# Mutating a nanobody against a KTSC domain-containing protein

The target was a KTSC domain-containing protein from Microlunatus.

Target sequence, possibly a single domain of that protein: MPRERDGLPAMRRVESSSIRAVGYDSEHARLVIDFAGGGRYVYYGVPPSAYRELLAAESIGRHVNSVIKPRYPSESLNS

Starting nanobody, numbered sequentially along the chain: QVQLQESGGGLVQAGGSLRLSCAASGNIRAFRNMGWYRQAPGKEREFVAAILESGSTFYADSVKGRFTISRDNAKNTVYLQMNSLKPEDTAVYYCASLSFAYWGQGTQVTVSS

In silico complex, binder last:
């Protein structure tokens, strides 16, 4: 997926009530999540296997809350 | 090019303490977001702690209250203070640059009962 700007990955929409879109930068191991309630966050140190597991999850929203958030540090990109 | 050199590992009794250091050299951007991961024999590498460029810190639940991550930007060095060590903390500990998903060769920590 091509980049949107400034080294951030292109975003893809997903089927989720809580998540609007996700993007992954494999070069820098960064997962970017747009939440439906607002806010874009980057998660650091996310290996490609963790991204593949997220995309394959039965519920992307539950996977973010139970697997991604506890394991990877994050920052808000909206500021 | 970036190099990460861990030090400070060793053998310690349960309840004891160790301080790990990680010196970064080369591309200074690699130092912006740093972390520690660990890998016990037969297990996958797991997250331990991180410190971001903003100063925010993050810890795995299993180490909260016992481990503290910090850094010295003048020395491009990150530290992991490990207190109240348990045998289940035994692992190879890897310093990581979270900006590039890159880590060093690791330092062994062994906690005896």
């Amino acid at each position: 997926m091509p980049r949107e700007r400034d080294g951030l990955p292109a975003m893809r929409r997903v089927e989720s009530s809580s998540i609007r879109a996700v993007g992954y930068d494999s070069e820098h191991a960064r997962l970017v999540i747009d939440f439906a309630g607002g806010g874009r966050y980057v998660y650091y140190g996310v290996p490609p296997s963790a991204y593949r597991e997220l995309l394959a999850a039965e519920s992307i929203g539950r996977h973010v809350n139970s697997v991604i958030k506890p394991r990877y540090p994050s920052e808000s990109l909206n500021s | 090019q970036v190099q990460l050199q861990e030090s400070g590992g060793g053998l310690v009794q349960a309840g004891g303490s160790l301080r790990l250091s990680c010196a970064a050299s080369g591309n200074i951007r690699a130092f912006r977001n740093m972390g520690w991961y660990r890998q016990a024999p037969g297990k996958e590498r797991e997250f331990v702690a991180a410190i971001l460029e903003s100063g925010s810190t993050f810890y795995a639940d299993s180490v909260k209250g016992r481990f503290t991550i910090s850094r010295d930007n003048a020395k491009n060095t990150v530290y992991l203070q490990m207190n109240s060590l348990k045998p289940e903390d035994t692992a190879v500990y890897y310093c990581a640059s979270l900006s590039f998903a890159y880590w060093g060769q690791g330092t062994q920590v062994t906690v005896s009962s």

All structures and changes in binding described here were computed rather than measured.

## The CDR2 side of the interface

I'd call the first trial, S54P, neutral for predicted binding. The binder's Ser54, in CDR2, had made a hydrogen bond to the target's Glu75, whereas proline, which has no hydroxyl, kept no lasting contact. That bond therefore seemed to contribute little. The starting design remained the reference, the best design so far and the basis for the next trial.

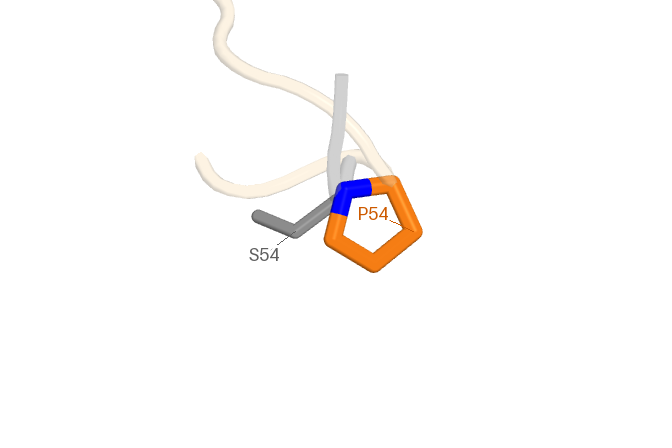
S54P with the old binder overlaid on the new pose and no target residue near enough to draw; close-ups show old side chains in gray, new ones in orange and target residues in blue. Here and below, any dashes link polar atoms that lie close in one sampled model; the text follows the consensus of the predictions, so the two can differ.

With A50T+F58I, predicted binding went down. The binder's Ala50 and Phe58, both in CDR2, had rested against the target's Pro73, and the variant could not be placed reliably on the target. Side chains that branch close to the backbone may have fitted poorly around the proline ring, though neither mutation was tried alone.

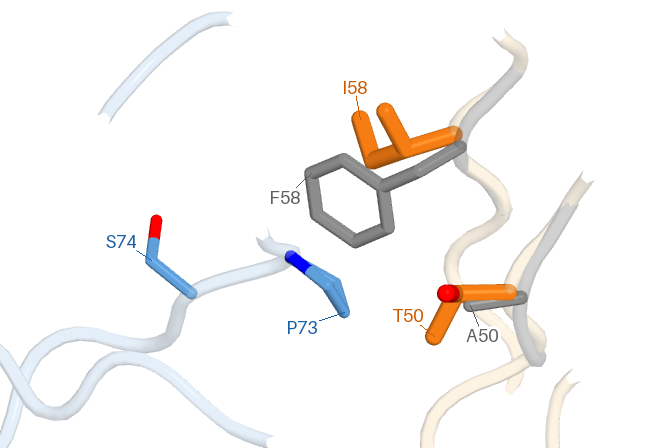
A50T+F58I overlaid on the earlier pose, with the target's Pro73 and Ser74.

Once I28S+F58N was made, the binder was predicted to grip more tightly, and this became the reference. Asn58 kept the contact with the target's Pro73 and added a hydrogen bond to the backbone of its Ser74, which a phenylalanine side chain cannot form. The pose shifted: the binder's Leu98 gained a backbone-to-backbone hydrogen bond with the target's Gly45, while its Leu52 lost contact with Pro73. Position 28, in CDR1, had no stable contact before or after, making Asn58 the likelier contributor, although the pair was not separated.

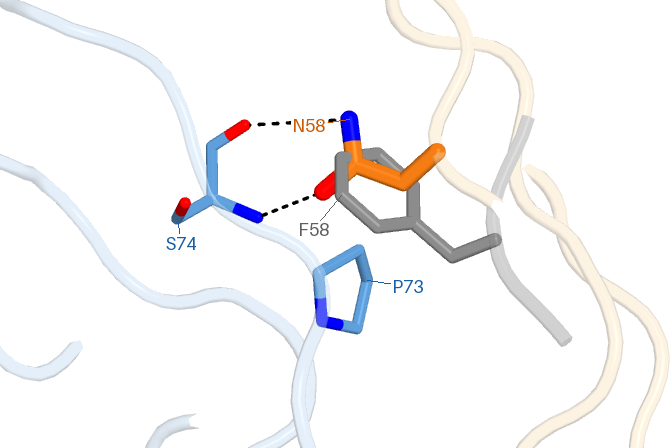
F58N beside the target's Pro73 and Ser74.

With N58E+S99H included, the binder fell far short of the reference in the predictions. No dependable pose emerged. Glutamate replaced the amide that had bonded to the target's Ser74 with a longer, charged group. Histidine added bulk in CDR3, where Ser99 had only grazed the target's Glu27, His28 and Ala29. Either could have been responsible.

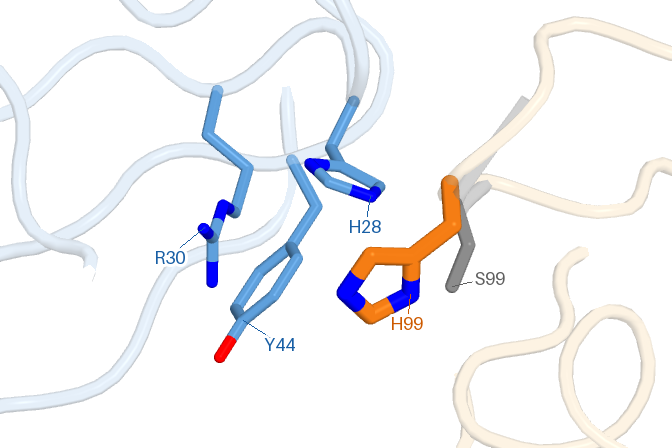
S99H overlaid on the earlier pose, with the target's His28, Arg30 and Tyr44.

I'd call L52M+S54D+N58D a heavy loser for predicted binding. In the reference, Leu52 lay against the target's Tyr44 and Glu75, Ser54 bonded to Glu75, and Asn58 bonded to Ser74. The variant's placement was uncertain. Putting aspartates near the acidic Glu75 may have caused repulsion, but the reshaped side chain at 52 could also have mattered.

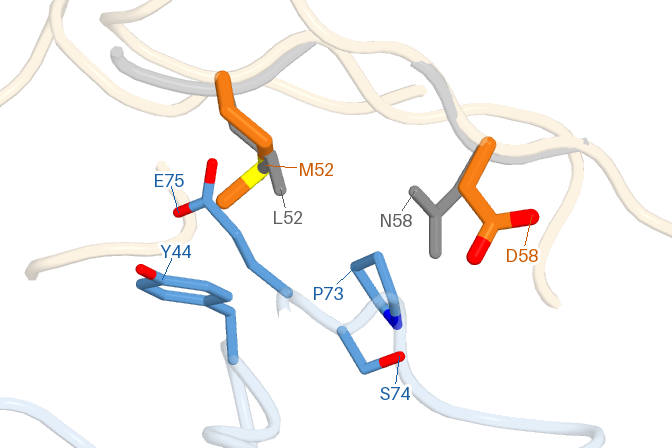
L52M and N58D overlaid on the earlier pose, with the target's Tyr44, Pro73, Ser74 and Glu75.

Predicted binding dropped with N58L alone. Leucine is close to asparagine in size but cannot make its side-chain hydrogen bond to the target's Ser74, and the complex was no longer modelled with confidence. This suggested that a hydrophobic contact with Pro73 was a poor substitute for the amide.

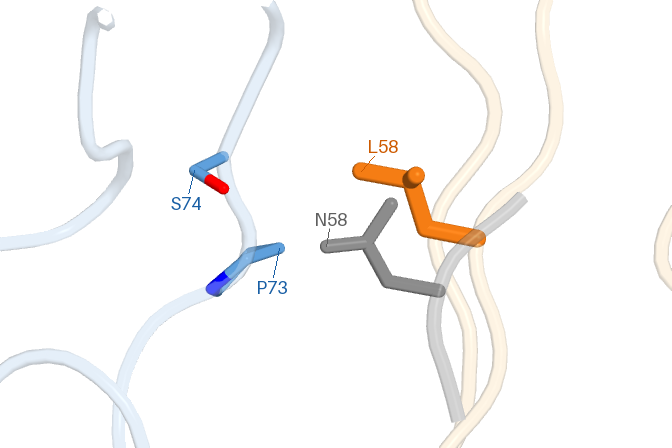
N58L next to the target's Pro73 and Ser74.

## Along CDR3 and CDR2

Once A101L was made, the modelled grip became far tighter, and the mutation was carried into a new reference. Ala101, in CDR3, had made no sustained contact, but leucine reached the target's Ala29, Gly45 and Pro47. These small, uncharged residues offer a surface that a hydrophobic side chain can cover closely. Burying it was the likely source of the gain, which belonged to this mutation alone.

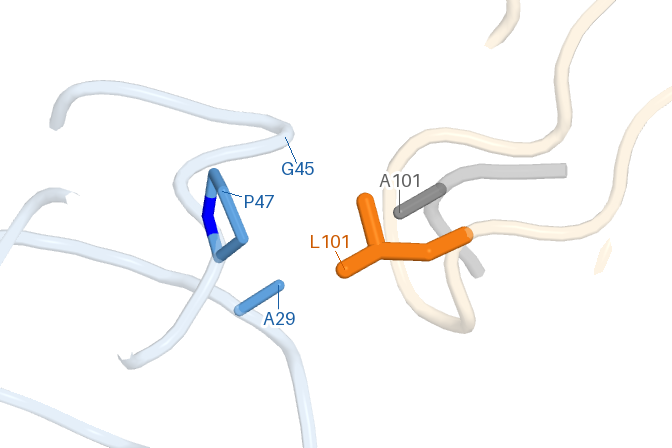
A101L with the target's Ala29, Gly45 and Pro47.

Carrying N58W, the binder was predicted to underperform the reference badly. Yet Trp58 lay against the target's Pro73 and Ser74 and still formed a hydrogen bond to the Ser74 backbone. The contacts did not explain the loss. The large indole may have been awkward to accommodate, and the hydrogen bond was evidently not sufficient by itself.

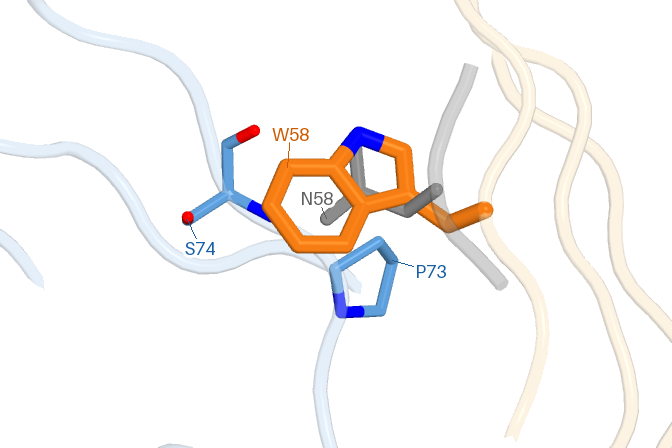
N58W beside the target's Pro73 and Ser74.

I'd call L52K a large setback for predicted binding. Leu52 had nestled against the target's Tyr44 and Glu75, and with lysine no convincing pose was found. Although a positive charge might seem a good partner for Glu75, the result suggested that leucine's nonpolar surface was worth more here.

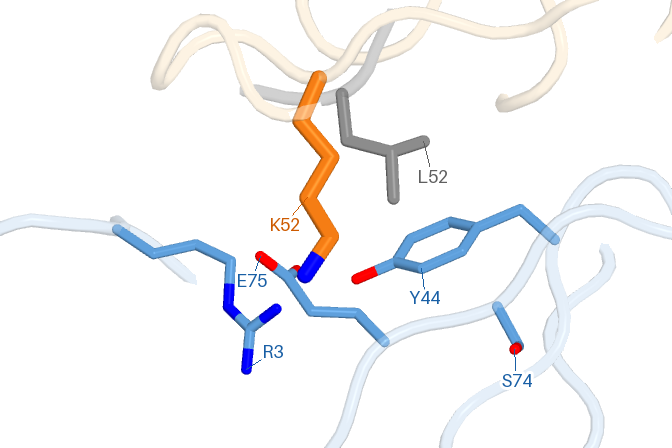
L52K overlaid on the earlier pose, with the target's Arg3, Tyr44, Ser74 and Glu75.

What happened with N58F+S99K+F100H was that predicted binding fell steeply. Phe58 still met the target's Pro73 but gave up the bond to Ser74. Lys99 came to lie against the target's His28, while His100 only brushed Glu27 and His28, where Phe100 had sat firmly on His28. The lost bond, the looser contact and a lysine near the target's Arg30 were all plausible causes.

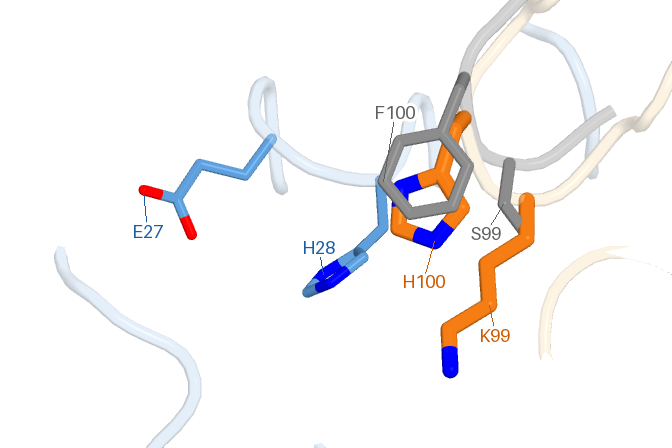
S99K and F100H with the target's Glu27 and His28.

## Position 99 and the surrounding loops

Once E53D+S56G+S99D was made, the binder was expected to hold the target more tightly, and all three mutations entered the reference. Where Ser99 had made only glancing contact, Asp99 rested against the target's His28 and formed a salt bridge with its Arg30. In CDR2, position 53 lost faint contacts with the target's Pro2, Arg3 and Glu4, and position 56 lost one with Glu75. The new charge pair was the most evident explanation, though it was not isolated from the CDR2 mutations.

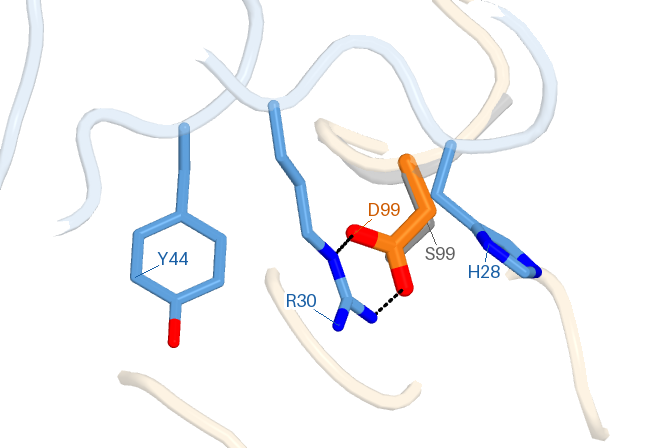
S99D with the target's His28, Arg30 and Tyr44.

With R32K+D99T in place, the binder trailed the reference in predicted binding. Thr99 kept the contact with the target's His28 but, being neutral, lost the salt bridge to Arg30. Position 32, in CDR1, made no persistent contact as either arginine or lysine, so the missing charge at 99 was the more probable cause.

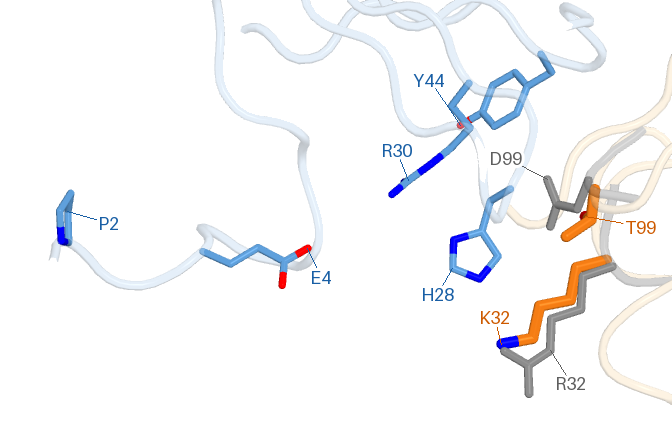
R32K+D99T with the target's Pro2, Glu4, His28, Arg30 and Tyr44.

I'd call D99R a major loser for predicted binding. The binder adopted a different pose, in which Arg99 formed salt bridges with the target's Asp6 and Glu75, lay against Glu75 and Leu77, and hydrogen-bonded through its backbone to Arg30. Reversing the charge beside Arg30 probably disfavored the earlier arrangement, and the new contacts did not make up for it.

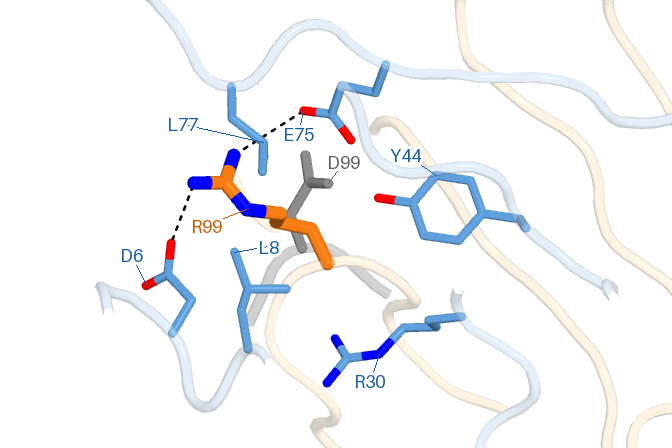
D99R with the old binder overlaid on the new pose, showing the target's Asp6, Arg30, Glu75 and Leu77.

Under R32G+N58D, predicted binding declined sharply. Asp58 preserved both the contact with the target's Pro73 and the bond to the Ser74 backbone, and position 32 had no regular partner before or after. The contacts thus left the drop unexplained. Partly burying a charge at 58 may have been costly, or glycine may have loosened CDR1.

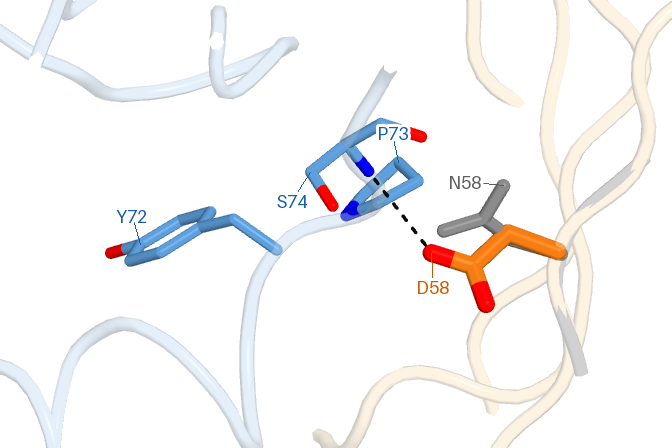
N58D with the target's Tyr72, Pro73 and Ser74.

Once N33D+D99Q+L101F was made, the predicted grip was far looser. Gln99 stayed against the target's His28 and bonded to the Glu27 backbone, but lost the salt bridge to Arg30. Asp33 in CDR1 took up that pairing, while keeping Asn33's contact with the target's Tyr44. Phe101 covered the same patch as leucine, plus the target's Val46.

Elsewhere, the binder's Arg32 gained a salt bridge to the target's Asp6 but came close to the like-charged Arg30. The binder's Phe47 lost contact with the target's Arg71, and its Leu98 stopped resting on Tyr44 and Gly45. These costs may have outweighed the gains, though no single mutation could be blamed.

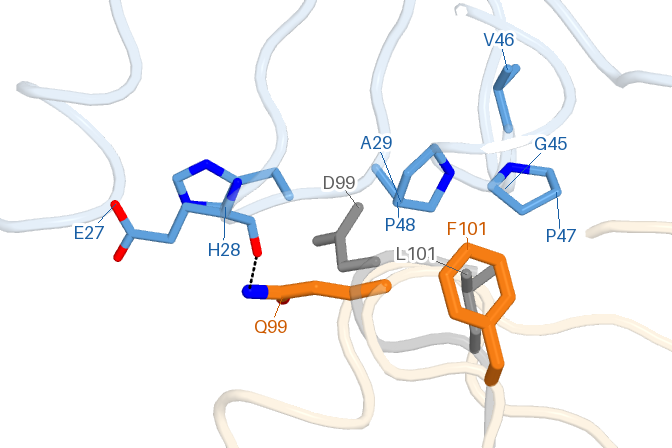
D99Q and L101F with the target's Glu27, His28, Ala29, Gly45, Val46 and Pro47.

With R32V+S54R+F100D included, the binder was predicted to underperform the reference. Arg54 merely skimmed the target's Glu75, to which serine had been bonded, and Asp100 lost phenylalanine's contact with the target's His28. Val32, like the arginine before it, had no stable partner. Since S54P had been tolerated, removing the aromatic ring at 100 was a reasonable but unproven suspect.

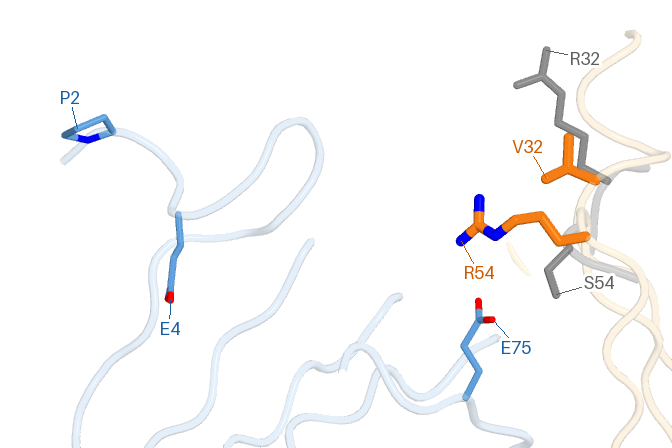
R32V and S54R with the target's Pro2, Glu4 and Glu75.

I'd call D53N+D99E a loser for predicted binding. Glu99 retained both the contact with the target's His28 and the salt bridge to Arg30, and position 53 stayed without a lasting contact, so the contacts offered no explanation. The longer glutamate may have paired less comfortably, or losing the charge at 53 may have acted indirectly.

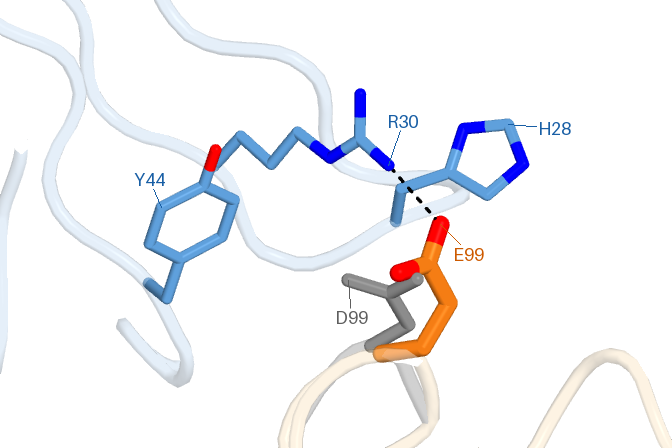
D99E with the target's His28, Arg30 and Tyr44.

## The whole interface

The best design carried I28S+E53D+S56G+F58N+S99D+A101L. It was predicted to bind far better than the starting nanobody, with a confidently modelled interface.

Final sequence: QVQLQESGGGLVQAGGSLRLSCAASGNSRAFRNMGWYRQAPGKEREFVAAILDSGGTNYADSVKGRFTISRDNAKNTVYLQMNSLKPEDTAVYYCASLDFLYWGQGTQVTVSS

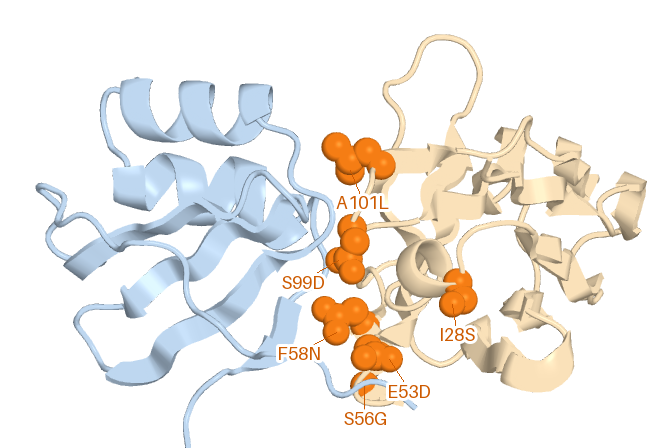
The final complex, with the target in pale blue, the binder in pale orange and side chains that differ from the start as orange spheres.

In CDR3, the predictions favored leucine at 101, covering the target's Ala29, Gly45 and Pro47, which was the clearest gain from a single mutation. They also favored a short acidic side chain at 99, facing the target's Arg30. The best design kept Phe100 against the target's His28, and Leu98 against Tyr44 and Gly45 with a backbone hydrogen bond to the latter.

In CDR2, they favored the small, neutral amide of Asn58 at the target's Pro73 and Ser74, and nonpolar Leu52 against Tyr44 and Glu75. The binder's Ala50 and framework Phe47 also lay against Pro73, with Phe47 reaching the target's Arg71. Framework Tyr37 bonded to the Arg71 backbone, and Asn33 in CDR1 met Tyr44. The hydrogen bond from Ser54 appeared dispensable.

The predictions argued against a positive charge at 52 or 99, and against leucine or tryptophan at 58. Less directly, because other mutations came along, they also discouraged acidic residues at 58 and loss of the phenylalanine at 100.